The surface this binder covers on tRNA1(Val) (adenine(37)-N6)-methyltransferase from Cytophagales is assembled from distant parts of the chain: a strand near the N-terminus, the start of a helix, and loops near the C-terminus. It mixes aromatic and aliphatic side chains with charged and polar groups.

Target sequence: MNPAPAPKRQKNTFFQFKQFRVEQERCALKVCTDACTLGAWAPVDNVATALDIGTGTGLLALMLAQRAPQARIDAVELEADAAAQARDNVRHSPWAERIQVHAESIQAFAARTSTRYDLIVSNPPFYQNSLRSPGTARRAALHGDTLPLATLAQLATDLLQPAGRLAVLLPPGEAVSVATLLREHGWFPVKRLYLHEREEAPCLRHLQLFCRDRRGVQEETLYVRTAAQHYTDAYRRLLRDFYLIF

The binder is a helical minibinder of 72 residues, which starts as: QKRILSDAELQRFVEMAKKSKDLSSFLEKFEARGGTAETLLEVARGLAEQGDADPQDMSLMMENRAALAERQ

The predicted pose of the binder on its target:
């Protein structure tokens, strides 16, 4: 189905991965270093069903589809333009038949679905406006579509299989808060990744993995670049199957 | 031979990046003015030194375009 011949058809904004392409012209939520890290880091062993909350361009869903070849993936996005962009990206990917994009709030989706998930991933929207696109961010805030951390904890309980896992990317303060809320719901951290641009830079994000088993936390630190500003070996290994430059 | 940005050129590109609505708009203008993957890395580093939140994403986008062009 062809898109409308609107003036924006002439803007070529995209990111090319080795196996798929993400068009991002109609979405304020762009491919970024943080989101790609989450998509490559989240565990996919034994994942038959996965949910991407706030899919934006569809990036995380596409990355999971590549890594988990038998998984069926639901991707939820409240913003209509972003959801339409995600649908186009999915349709043009090798995995269109395994990914379904839902243009609705996560609360509405959760209320109607009977599916329970082996994996839920989320990069909540406040990081998706790295280039300061305030119109989209302001629209999301005005319509009450930001995802409170307490809501995420309840969603994990409602939507995960008992052996399921939640992978979340957040800034350090919010990451601590969500871990407290998830523990109150019986979900415990088992892995944590501290993301830094480089060794002497402040921690930008925590990536955390939660499950029902309380078995202690494996912690790691990832630096994207060396002091000389080259990508680290660890970062290259993590994104090797995705980035053309690796 | 590769071109290296002067301090003045670097500052002009840094200011252009700060004024852009989004990364795609900046990249189009940057490329139209002869920007390359190497010079984009210099711009991204200059932005990081000034506290801009997007230097990694901007550098990654240009590196991606350069790598794609080389494969074609």

All structures and effects on binding described here come from computation, and none has been measured. Each step alters the incumbent, the best design so far, and is compared with it. Changed residues are always the binder's, and the partners they touch are the target's.

## Step 1: Positions 18 and 24

Lys18 in helix 1 has no steady contact with the target, and Ser24 in helix 2 only grazes Thr13. What follows from changing Lys18 to Gln and Ser24 to Asp together?

Prediction: The modelled interface improves, and this design becomes the incumbent. The pose shifts, but neither new residue makes a steady contact, so the contacts leave the gain unexplained. A more negative binder may suit the target's nearby Arg9 and Lys11, though neither change can be credited alone.

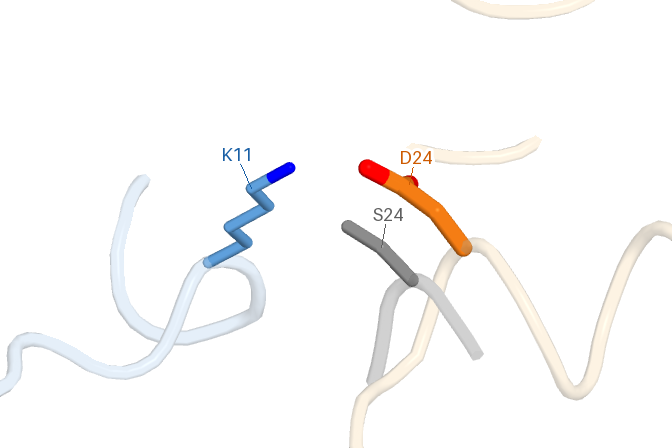
Ser24 to Asp beside the target's Lys11, with the old binder laid onto the new pose, the old side chain gray, the new one orange and target residues blue. The close-ups each come from a single predicted structure, whose polar contacts are dashed; some don't hold up in repeat predictions, and the text doesn't count them.

## Step 2: Position 59

Ser59 in helix 4 lightly touches Arg225. What does Ser59 to Ala do?

Prediction: Predicted affinity increases, and Ala59 is carried forward with Gln18 and Asp24. Alanine brushes Arg225 just as serine does, while the binder's Gln56 stops packing on that arginine but keeps its hydrogen bond to it. Alanine favors helices more than serine, so the benefit may come from a steadier helix 4.

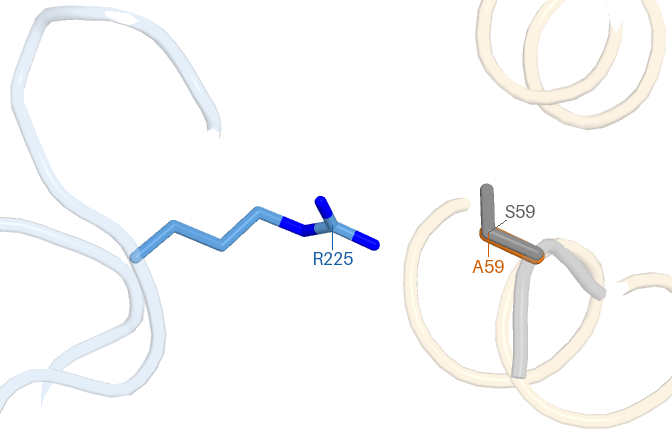
Ser59 to Ala, with the target's Arg225.

## Step 3: Position 65

Arg65 in helix 4 rests against Phe14 on the target's strand. How does Arg65 to Tyr fare?

Prediction: This is a predicted loss, and Arg65 stays. The tyrosine lies against Asn12 instead, and the pose shifts. The binder's Asp24 gains contacts with Arg9 and Lys11, but its Leu41 leaves Arg225 and its Arg45 loses a salt bridge to Glu197. A long, flexible side chain probably fits against Phe14 more easily than a rigid ring.

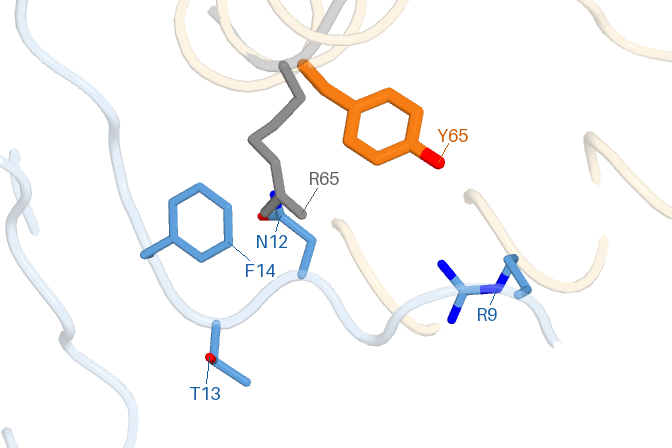
Arg65 to Tyr, with the target's Arg9, Asn12, Thr13 and Phe14.

## Step 4: Position 60

Leu60 in helix 4 sits against two aromatic residues, Phe15 and Tyr243. What is the effect of Leu60 to Trp?

Prediction: The modelled interface deteriorates sharply, and the change is dropped. The binder cannot be placed with confidence, so there are no new contacts to read. The indole is probably too large for the space leucine fills.

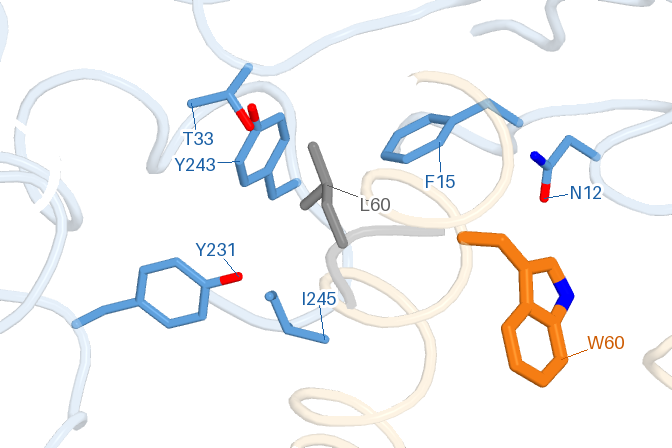
Leu60 to Trp, laid onto the earlier pose, with the target's Asn12, Phe15, Thr33, Tyr231, Tyr243 and Ile245.

## Step 5: Positions 18 and 60

In the incumbent, Gln18 just reaches Pro7, and Leu60 lies on Phe15 and Tyr243. What happens when Gln18 to Lys accompanies Leu60 to Trp?

Prediction: A large predicted loss leaves the incumbent in place. Again no reliable pose emerges. Tryptophan alone does the same in step 4, so this says little about position 18.

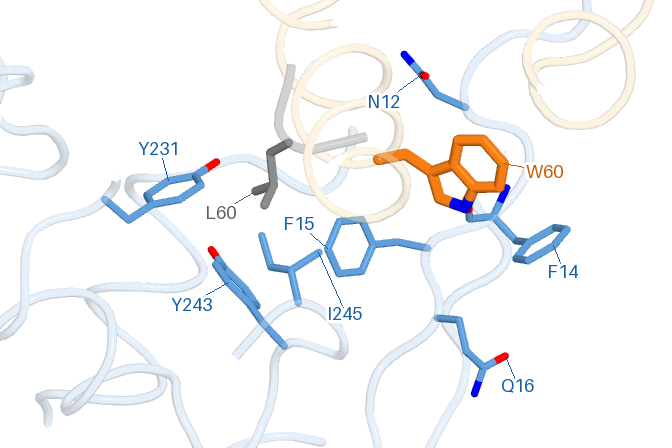
Leu60 to Trp, laid onto the earlier pose, with the target's Asn12, Phe14, Phe15, Gln16, Tyr231, Tyr243 and Ile245.

## Step 6: Position 56

Gln56, early in helix 4, packs against Thr33 and Val224 and hydrogen-bonds to Arg225 and Tyr231. What comes of Gln56 to Ile?

Prediction: Predicted affinity decreases steeply, so Gln56 remains. Isoleucine touches Thr33 and Glu197, but its side chain cannot form hydrogen bonds. This site appears to need the polar amide.

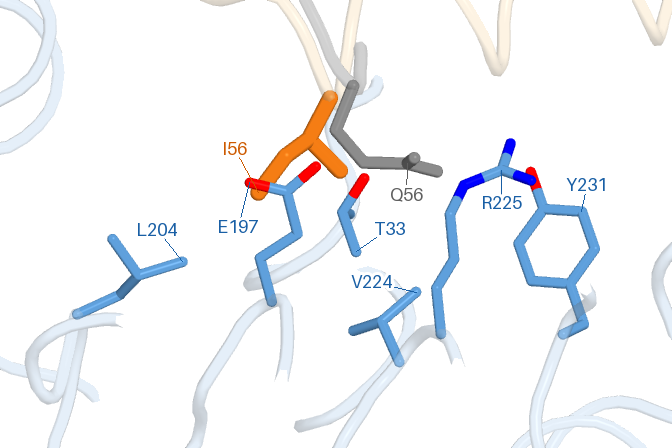
Gln56 to Ile, with the target's Thr33, Glu197, Leu204, Val224, Arg225 and Tyr231.

## Step 7: Position 54

Asp54, in the loop before helix 4, makes glancing contact with Arg132. How does the design respond to Asp54 to Trp?

Prediction: The predicted loss is large, and Asp54 is kept. Tryptophan settles on Ser133 and the pose moves. The binder's Asp24 meets Lys11 and Asn12, while its Leu41 and Arg45 part from Arg225 and Glu197. Aspartate often caps the start of a helix, a possible role here that tryptophan would fill poorly.

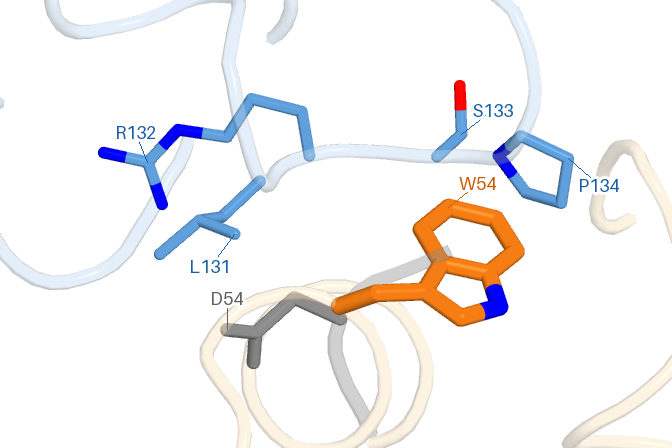
Asp54 to Trp, with the target's Leu131, Arg132, Ser133 and Pro134.

## Step 8: Position 60

Leu60 contacts the rings of Phe15 and Tyr243. What does Leu60 to Phe bring?

Prediction: The modelled interface deteriorates greatly, and leucine stays. Phenylalanine keeps both partners and also reaches Val31, Cys32 and Thr33, yet the binder loses its contact from Leu41 to Arg225 and its salt bridge from Arg45 to Glu197. Taken with tryptophan, this suggests that an aromatic ring crowds the site.

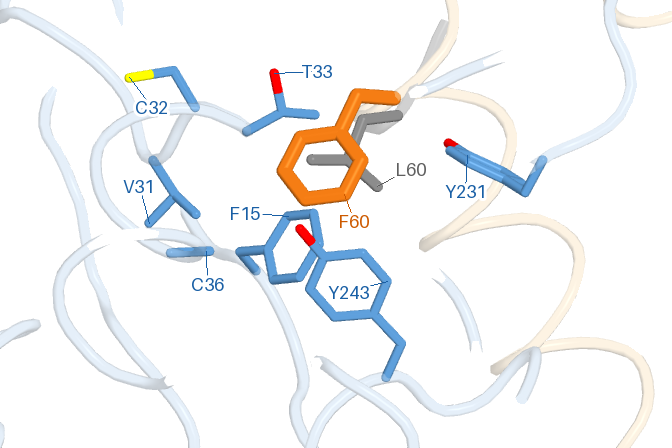
Leu60 to Phe, with the target's Phe15, Val31, Cys32, Thr33, Cys36, Tyr231 and Tyr243.

## Step 9: Position 71

Arg71, at the far end of helix 4, leans on Leu244 and hydrogen-bonds to its backbone. What results from Arg71 to Tyr?

Prediction: Predicted affinity decreases markedly, and the change is discarded. Tyrosine scarcely touches Leu244, and the hydrogen bond is gone. Arginine's reach and donor groups probably secure this end of the helix.

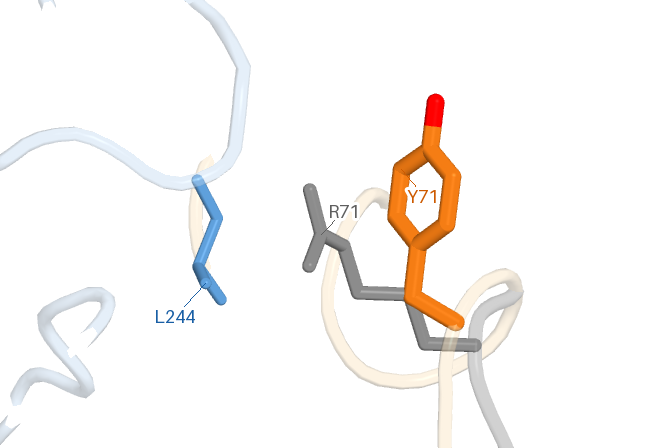
Arg71 to Tyr, with the target's Leu244.

## Step 10: Positions 45 and 56

Arg45 in helix 3 pairs with Glu197 and hydrogen-bonds to Gln229, while lying near the like-charged Arg225. Gln56 bonds to Arg225 and Tyr231. How do Arg45 to Gln and Gln56 to Ile fare together?

Prediction: The pair gives a large predicted loss and is not kept. In a shifted pose, Gln45 only skims Ala228, Gln229 and His230, and Ile56 lies on Glu197. New packing elsewhere apparently cannot replace the lost polar bonds. Ile56 is costly by itself, so the share due to Gln45 is unknown.

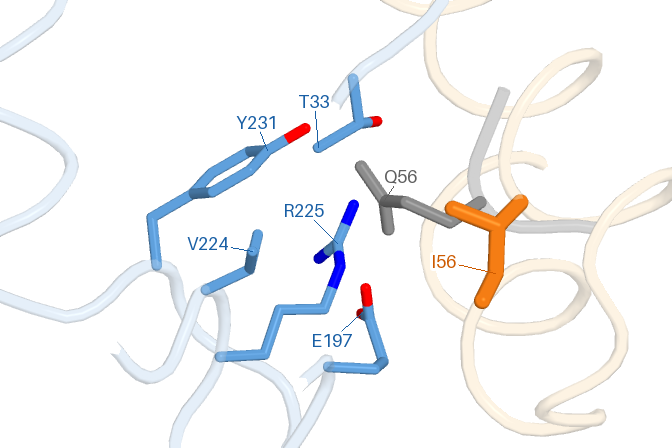
Gln56 to Ile, with the target's Thr33, Glu197, Val224, Arg225 and Tyr231.

## Step 11: Positions 45 and 60

Arg45 engages Glu197 and Gln229, and Leu60 meets Phe15 and Tyr243. What follows from Arg45 to Gln with Leu60 to Trp?

Prediction: The modelled interface deteriorates severely, and the incumbent stands. The pose is uncertain, as in every variant with Trp60, so the effect of Gln45 again cannot be separated.

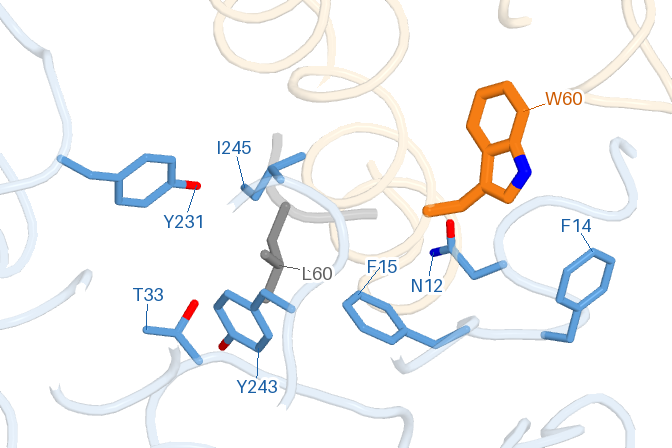
Leu60 to Trp, laid onto the earlier pose, with the target's Asn12, Phe14, Phe15, Thr33, Tyr231, Tyr243 and Ile245.

## Step 12: Position 59

Ala59 has only a faint contact with Arg225. What is the effect of Ala59 to Gly?

Prediction: Predicted affinity decreases sharply, so alanine is retained. Glycine makes no steady contact, and the binder's Gln56 trades its hydrogen bonds with Arg225 and Tyr231 for one with Thr33. Glycine probably loosens the helix. The computed order of Ala, then Ser, then Gly matches their helix-forming tendencies.

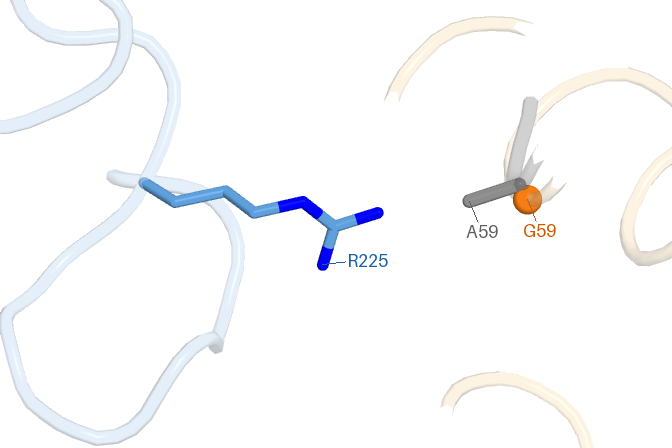
Ala59 to Gly, with the target's Arg225.

## Step 13: Position 64

Asn64 in helix 4 lies against Phe15 and Gln16 and hydrogen-bonds to the Gln16 backbone. What does Asn64 to Glu do?

Prediction: It brings a large predicted loss, and Asn64 stays. Glutamate keeps Phe15 but leaves Gln16 for Tyr243, Leu244 and Ile245, bonding to the Leu244 backbone. The pose shifts, and the binder's Arg45 loses Glu197 and Gln229. A short amide, able both to donate and to accept hydrogen bonds, probably suits the strand better than a longer acid.

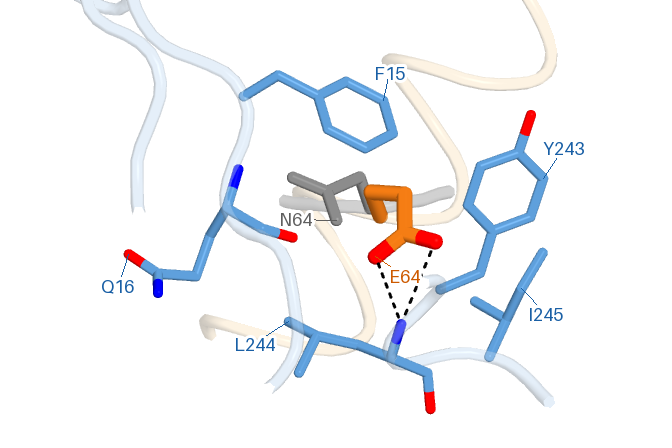
Asn64 to Glu, with the target's Phe15, Gln16, Tyr243, Leu244 and Ile245.

## Step 14: Position 58

Met58 in helix 4 grazes Arg9. What comes of Met58 to Arg?

Prediction: The modelled interface deteriorates substantially, and the change is set aside. Arg58 finds no steady partner and the pose moves, bringing the binder's Asp24 to Lys11 and Asn12 while its Leu41 and Arg45 lose their hold on Arg225, Glu197 and Gln229. Repulsion from the target's Arg9 and Lys11 is a plausible cause.

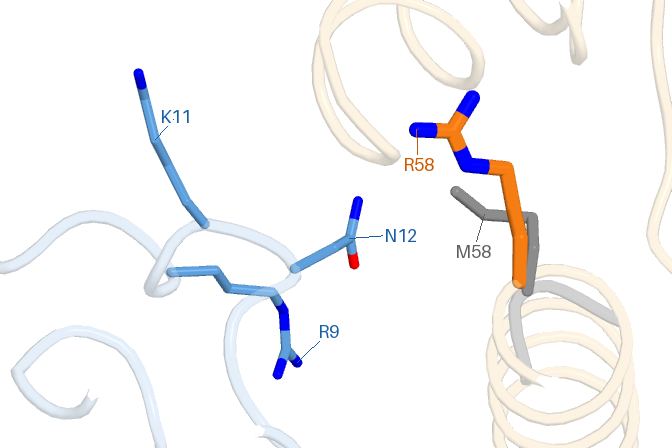
Met58 to Arg, with the target's Arg9, Lys11 and Asn12.

## Step 15: Position 47

Leu47 in helix 3 has no lasting contact with the target. How does Leu47 to Pro fare?

Prediction: The predicted loss is large, and Leu47 remains. Proline makes no steady contact either, but the pose shifts and the binder's Arg45 loses Glu197 and Gln229. Lacking a backbone NH, proline probably distorts the helix that presents this arginine.

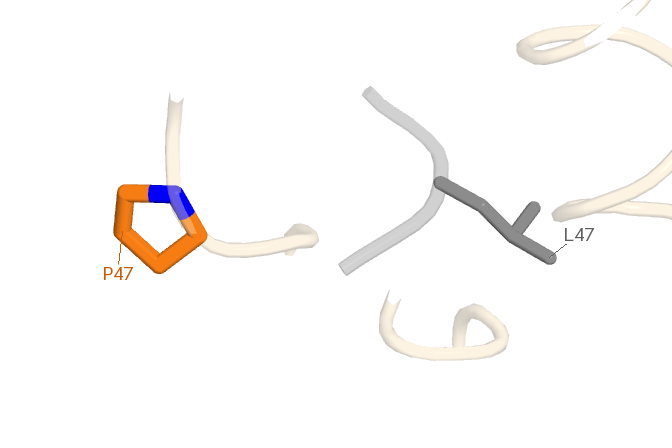
Leu47 to Pro, with the old binder laid onto the new pose and no target residue close enough to draw.

## What the predictions favor

The best design is the one from step 2, carrying Lys18 to Gln, Ser24 to Asp and Ser59 to Ala. Its modelled interface is confidently placed and represents a large predicted gain over the start.

Final sequence: QKRILSDAELQRFVEMAQKSKDLDSFLEKFEARGGTAETLLEVARGLAEQGDADPQDMALMMENRAALAERQ

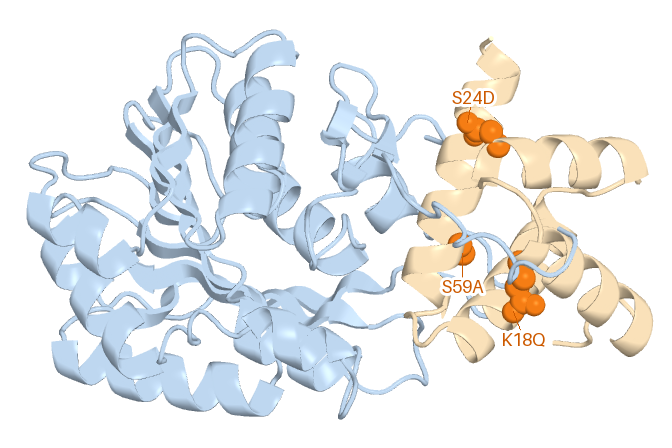
The whole final complex, with the target pale blue, the binder pale orange and side chains that differ from the start as orange spheres.

Helix 4 of the binder carries most of the interface. The predictions favor leucine at 60 against Phe15 and Tyr243, a polar amide at 56 for Arg225 and Tyr231, and a short amide at 64 for the Gln16 backbone. They also favor long, flexible arginines at 65 and 71, against Phe14 and Leu244, and helix-forming alanine at 59.

Other contacts are present but never tested alone. The binder's Asp57 bonds to Thr33, its Glu63 to Arg225 and Tyr231, and its Met61 and Leu68 cover Phe15 and Phe14. From helix 3, Leu41 rests on Arg225 and Arg45 pairs with Glu197.

The predictions disfavor aromatic rings at 54, 60, 65 and 71, isoleucine at 56, glutamate at 64, arginine at 58, and helix breakers at 47 and 59. They favor keeping the close fit and hydrogen bonds of a steady helix over adding bulk to touch more of the target.